# Shaping a minibinder against ZapA

The binder in this study lay along a helical surface of the cell division protein ZapA from Muribaculaceae. Greasy side chains ran along that surface, including Leu67, Val78, Phe81, Leu85 and Leu93, with charged ones such as Arg48, Glu74 and Asp90 beside them.

Target sequence: MADNNKVRIWIQLADANQIALSVNPDEEESYRKAEELVNTLWRKWMNRFKDSSEDVLARVAFQFARLYLEAYGENRQVNDFLTDLNQQLDTLLSEDK

Starting binder, with 93 residues in four helices: SKKEEEEIIAKLNKLKSELKKVIKKSKKTALNLAVALDIDDPEERKEFAKKLTGFEKQAKKAIDMLDKRLKKSKSKDVKKILKEMIKEVKKNM

Predicted complex (target, then binder):
């Protein structure tokens, strides 16, 4: 079906209905790991909160979105530093001095 | 000029200090994120933190930048500081 360029996979988040996805073969492992991360946290939080399965999954989704934004911000700050470092190294160690 | 080289050395030492601070902050942020995901195992936290922040890619980029200048430098003292900076990045990979 999509076997030449893409692989069809089925993922299940929490106890929701399965989702069919067509993914690049070299990305399948990351999709499986994302499924595992969500479900691992969901199972832990089902034991921790007195909420429905759907409400716990919503909490999990919000947690990952917030953490993505924090990681993205940190990644941007480090990349900005590396750009500045590269420029300062050129200025300090220029052979044209 | 010896005076010009001393000024370069001072500025490189400042950059080394800033690099150490950036690495420390990045590691702290990444570990806090792993804790927020209820990852309890210290080694799992460490591996998750590296992947989440993309630290390995950033570290390789930093090392490449420093190594290029290390190879071109003719100053023993400049080389020493650049080697120290590379060591600092590698220590945290």
């Amino acid at each position: 079906m999509a076997d030449n360029n893409k692989v069809r996979i089925w993922i299940q988040l929490a106890d929701a209905n399965q989702i069919a996805l067509s993914v690049n073969p070299d990305e399948e492992e990351s999709y499986r790991k994302a499924e595992e991360l969500v479900n691992t946290l969901w199972r832990k939080w089902m034991n921790r909160f007195k909420d429905s399965s759907e409400d716990v999954l919503a909490r999990v989704a919000f947690q990952f979105a917030r953490l993505y934004l924090e990681a993205y911000g940190e990644n941007r700050q480090v990349n900005d530093f590396l750009t500045d470092l590269n420029q300062q190294l050129d200025t300090l160690l220029s052979e044209d001095k | 000029s010896k005076k010009e080289e001393e000024e370069i050395i001072a500025k490189l030492n400042k950059l080394k200090s800033e690099l150490k601070k950036v690495i420390k902050k990045s590691k702290k942020t990444a570990l806090n994120l792993a804790v927020a995901l209820d990852i309890d195992d210290p080694e799992e936290r460490k591996e998750f933190a590296k992947k989440l922040t993309g630290f390995e890619k950033q570290a390789k980029k930093a090392i490449d930048m420093l190594d290029k200048r290390l190879k071109k430098s003719k100053s023993k003292d400049v080389k020493k500081i650049l080697k120290e900076m590379i060591k600092e990045v590698k220590k945290n990979m």

Nothing was measured in the lab: every structure and every effect came from computer prediction. Each variant was built on, and compared with, the best design so far, called the template. Substitutions always refer to the binder.

## Variant 1: I8A, L19E, S26V

These helix 1 substitutions were predicted to impair binding, and the template stayed. Position 8 remained marginal, while Val26 traded a backbone hydrogen bond with ZapA's Glu74 for packing. Glu19 put a charge against the target's Phe81, plausibly a poor replacement for leucine, though its effect was not isolated.

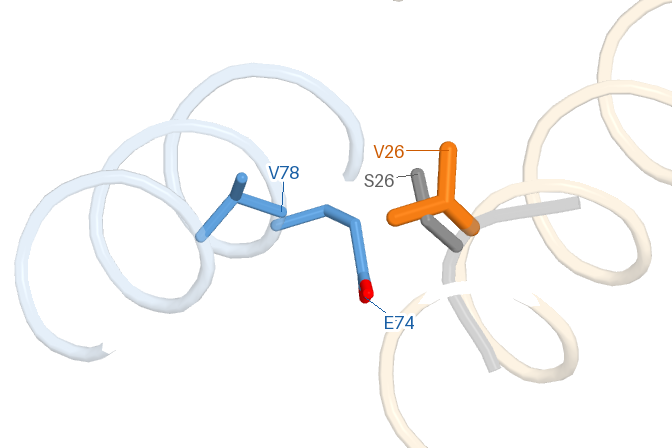
S26V beside ZapA's Glu74 and Val78, with the old side chain gray, the new one orange and target residues blue. Each close-up shows one of several predicted models, with close polar atoms joined by dashes; the text follows the consensus of the predictions, so the two can differ.

## Variant 2: S26R, A36P, M65A

Predicted affinity fell sharply, and the trio was dropped. The model could not place this binder reliably, leaving the cause uncertain. Proline may have distorted helix 1 where Ala36 had hydrogen-bonded to ZapA's Gln63, arginine may have crowded Glu74, and alanine offered less to the target's Leu82 than Met65 had.

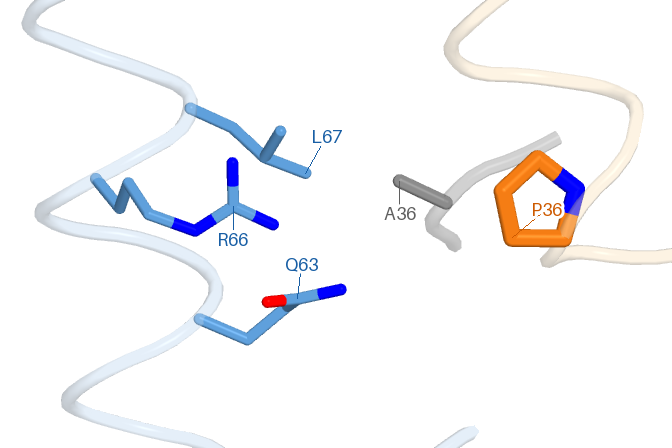
A36P laid onto the template's pose, with ZapA's Gln63, Arg66 and Leu67.

## Variant 3: I8V, E18K, V78L

This combination was expected to hurt and was set aside. In helix 1, Val8 packed against ZapA's Leu92, and Lys18 met Phe81 as glutamate had. In helix 4, the binder's Leu78 only grazed the target's Leu93, where valine had packed, so the longer side chain may have fitted less well.

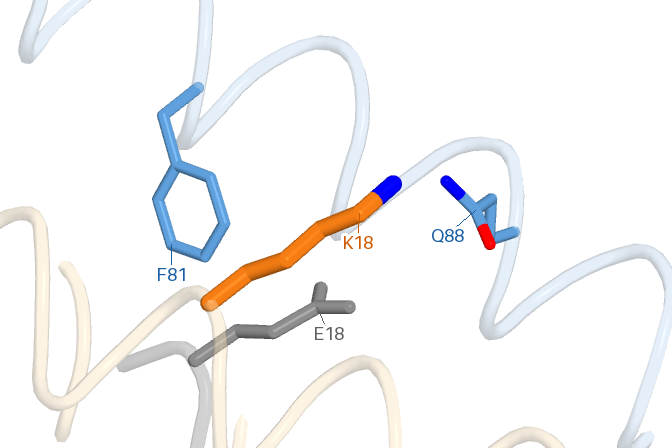
E18K near ZapA's Phe81 and Gln88.

## Variant 4: L33I

The modelled interface improved, and L33I entered the template. Late in helix 1, isoleucine touched the same ZapA residues as leucine: Leu67, Glu70 and Ala71. The contacts did not explain the gain, although branching nearer the backbone may have suited this largely nonpolar patch.

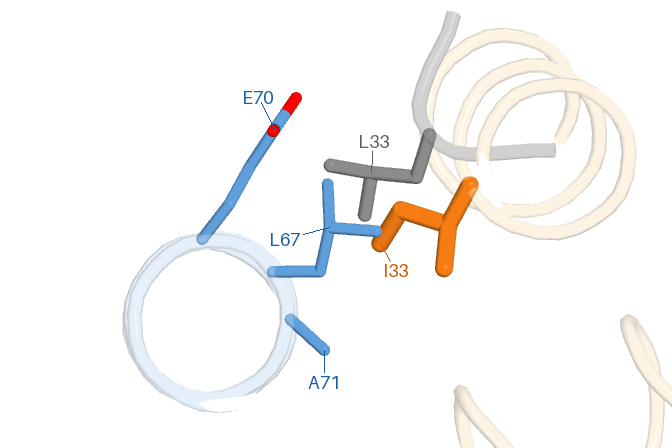
L33I against ZapA's Leu67, Glu70 and Ala71.

## Variant 5: R69Q

This helix 3 substitution was predicted to be tolerated, but was not adopted. Glutamine gave up arginine's hydrogen bonds to ZapA's Asn86 and replaced the Asp90 salt bridge with a hydrogen bond. It still packed against Leu89 and Leu93, suggesting that the positive charge was dispensable.

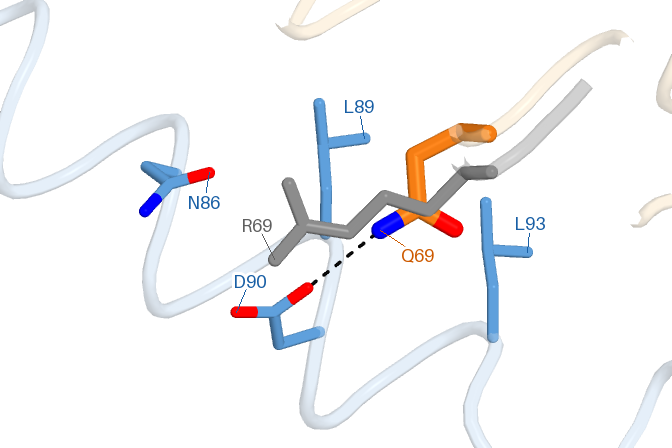
R69Q among ZapA's Asn86, Leu89, Asp90 and Leu93.

## Variant 6: K11W, L15Y, L19Y

Three aromatics in helix 1 were predicted to be severely damaging and went no further. Trp11 spread beyond ZapA's Leu92 to Leu85, Gln88 and Leu89, Tyr15 hydrogen-bonded to Asp84, and Tyr19 reached Leu82. However, the binder's Leu12 and Val22 lost their packing on Leu92 and Phe81. The rings may have pushed neighbours out of place.

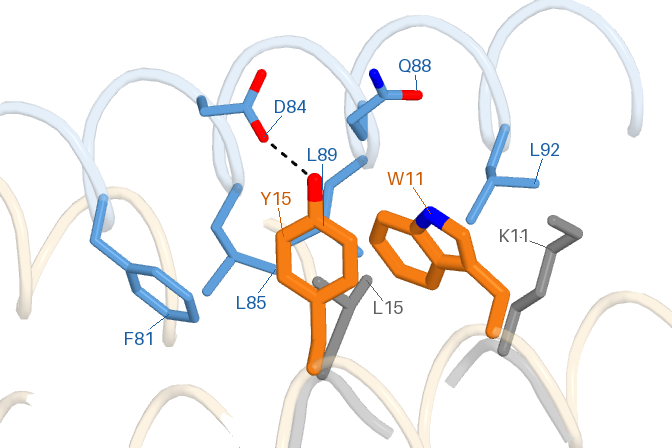
L15Y and K11W with ZapA's Phe81, Asp84, Leu85, Gln88, Leu89 and Leu92.

## Variant 7: S26A, L52G, M65L

Predicted affinity rose, and all three were carried forward. Ala26 lost serine's backbone hydrogen bond but still packed on ZapA's Glu74, which gained a hydrogen bond from the binder's Thr29. Gly52, in helix 2, gave up contact with the target's Ala71. Leu65, in helix 3, kept touching Leu82 and exchanged Asn86 for Leu85, an apparently better hydrophobic match. None could be credited alone.

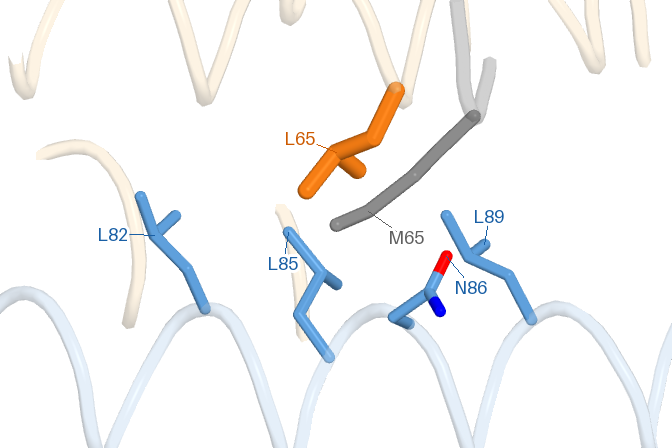
M65L beside ZapA's Leu82, Leu85, Asn86 and Leu89.

## Variant 8: K11F, A36W, L66P

The modelled interface deteriorated badly, so the template stood. Phe11 added packing on ZapA's Gln88, and Trp36 on Arg66 and Glu70, but the binder's Ala26 and Thr29 lost contacts with Glu74. Position 66 had hardly met the target, yet proline inside helix 3 could have disrupted the fold.

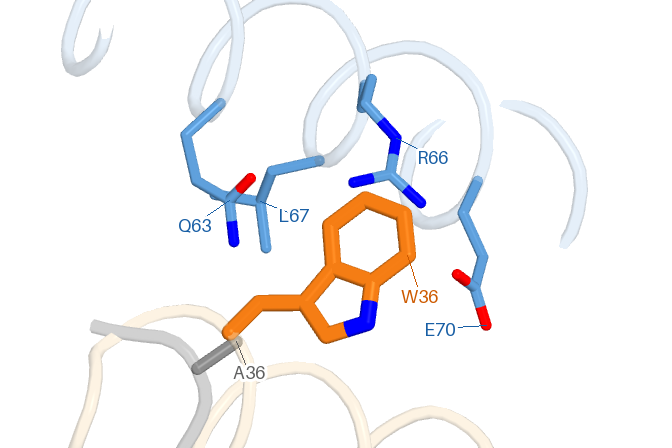
A36W with ZapA's Gln63, Arg66, Leu67 and Glu70.

## Variant 9: K11R, L12M, I33L

These helix 1 changes were expected to hurt and were discarded. All three positions kept their partners, while the binder's Phe48 and Leu65 lost packing on ZapA's Leu37 and Leu82, respectively. Undoing the isoleucine was a reasonable suspect, given variant 4.

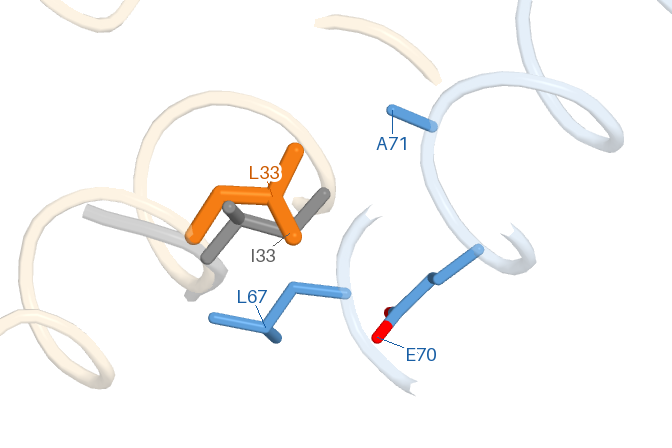
I33L against ZapA's Leu67, Glu70 and Ala71.

## Variant 10: R69Q

On the newer template, this substitution left predicted affinity about level, and arginine stayed. Glutamine again hydrogen-bonded to ZapA's Asp90 and packed on Leu89, this time losing Leu93 as well as Asn86. The binder's Ile8 and Leu12 gained contact with Leu92, perhaps compensating.

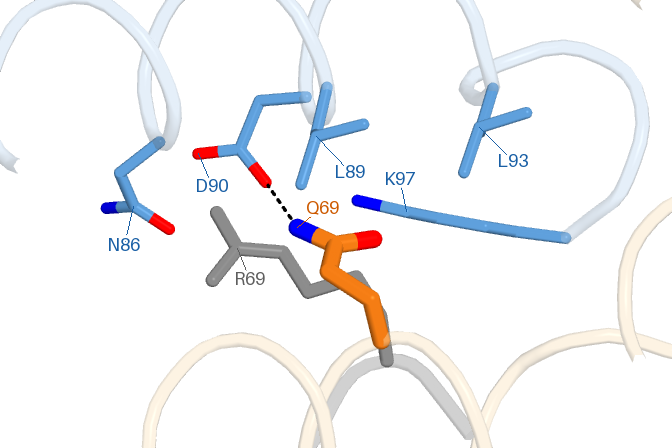
R69Q with ZapA's Asn86, Leu89, Asp90, Leu93 and Lys97.

## Variant 11: V22T, Q58N, V78A

The set was predicted to be tolerated, without displacing the template. Thr22, shaped much like valine, preserved packing on ZapA's Val78 and Phe81. In helix 3, Asn58 added hydrogen bonds to the target's Asn75 and Asn79, while the binder's Ala78 nearly lost touch with Leu93. Gains and losses may have cancelled.

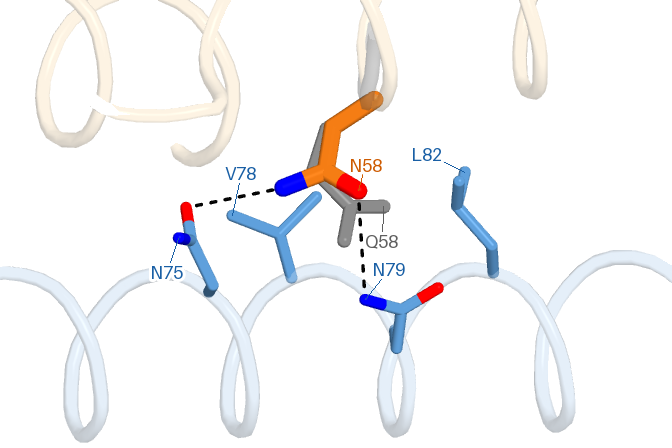
Q58N near ZapA's Asn75, Val78, Asn79 and Leu82.

## Variant 12: E18M, V22W, L65W

These substitutions were predicted to impair binding greatly and were rejected. No dependable arrangement of the complex emerged. Val22 had sat against ZapA's Val78 and Phe81, and Leu65 against Leu82 and Leu85, so two tryptophans probably overfilled the space. The part played by Met18, also facing Phe81, was unknown.

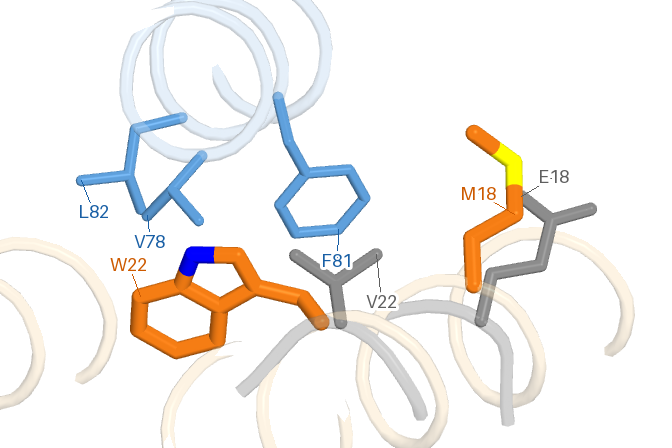
V22W and E18M with ZapA's Val78, Phe81 and Leu82.

## Variant 13: M85V

This single change in helix 4 was predicted to be highly damaging, and methionine stayed. The binder's Met85 had only brushed ZapA's Leu85, yet with valine the model found no convincing docking position. That faint contact could hardly explain the loss. Methionine may have supported the binder's core in a way that short, branched valine could not.

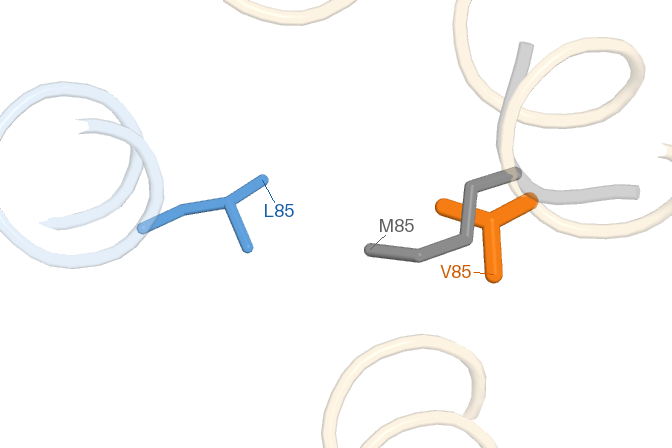
M85V beside ZapA's Leu85.

## Variant 14: E18A, K25R, A36Q

This helix 1 trio was predicted to be advantageous and became the template. Ala18 still packed on ZapA's Phe81 while removing a charge beside the ring. Arg25 kept lysine's salt bridge to Glu74 and hydrogen bond to Gln77, adding packing on Glu74. Gln36 retained alanine's contacts with Gln63 and Leu67 and reached Arg66 with a hydrogen bond. Any of these could have contributed.

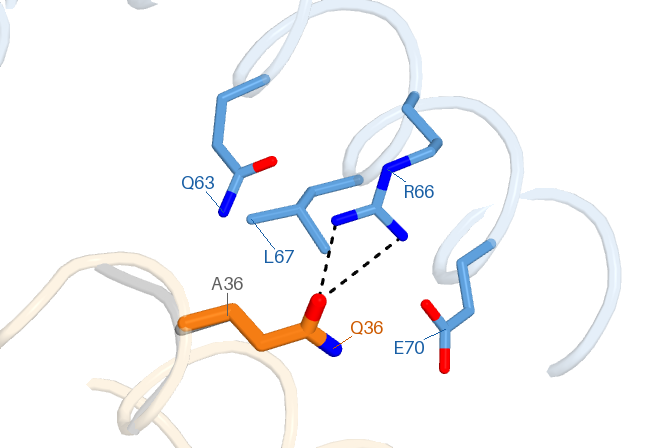
A36Q with ZapA's Gln63, Arg66, Leu67 and Glu70.

## Variant 15: R69H

Predicted affinity barely moved, and the template was kept. Histidine lost the salt bridge to ZapA's Asp90 and the contacts with Leu93, but hydrogen-bonded to Asn86 and packed on Leu89 and Asp90. This site seemed to accept several polar side chains.

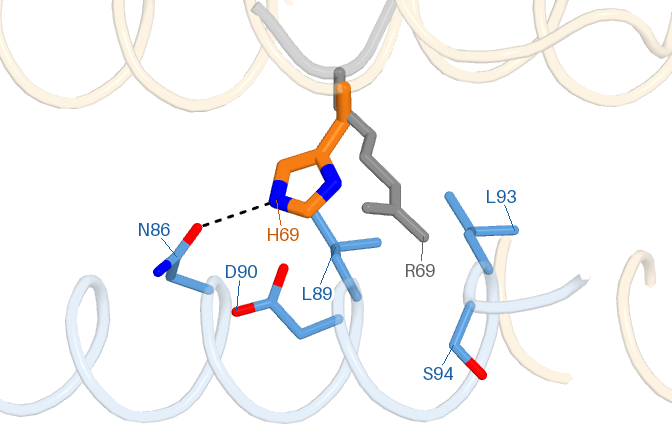
R69H among ZapA's Asn86, Leu89, Asp90, Leu93 and Ser94.

## Variant 16: I8L

The swap was expected to be neutral and was not retained. Near the start of helix 1, leucine touched ZapA's Leu93 as well as Leu92, while the binder's Leu12 lost its contact with Leu92. Hydrophobic packing appeared simply to have been redistributed.

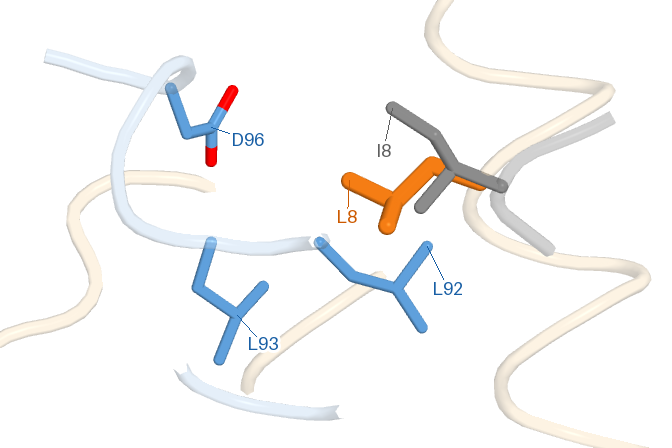
I8L near ZapA's Leu92, Leu93 and Asp96.

## The final design

Variant 14 was the best overall, carrying E18A, K25R, S26A, L33I, A36Q, L52G and M65L. Its interface was predicted with confidence and ranked far above that of the starting binder.

Final sequence: SKKEEEEIIAKLNKLKSALKKVIKRAKKTALNIAVQLDIDDPEERKEFAKKGTGFEKQAKKAIDLLDKRLKKSKSKDVKKILKEMIKEVKKNM

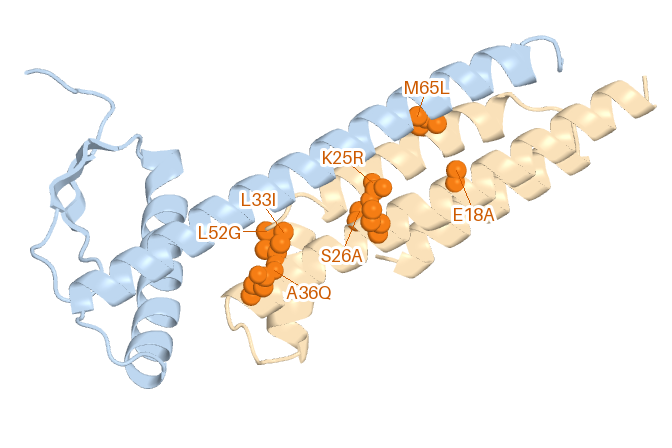
The final complex, with ZapA pale blue, the binder pale orange and the side chains that differ from the start as orange spheres.

## What ZapA wants from a binder

The predictions favored moderately sized hydrophobic side chains along ZapA's greasy stripe. The binder's Leu15, Leu19, Val22 and Leu65 covered the target's Val78, Phe81 and Leu85, while Ile33 and Leu37 covered Leu67. Isoleucine was preferred over leucine at 33, and methionine over valine at 85.

Polar contacts flanked this packing. The binder's Arg25 and Thr29 engaged ZapA's Glu74 beside a small Ala26, and Gln36 reached Arg66. Its loop residues Asp38 and Asp40 paired with the target's Arg48 and Lys44, though neither was varied. Binder position 69 accepted arginine, glutamine or histidine, and position 8 took isoleucine or leucine.

The predictions disfavored variants with bulky aromatics on the binding face, prolines within helices, a charge at 19 or larger side chains at 26. Those changes all came in combinations, so each warning remains tentative.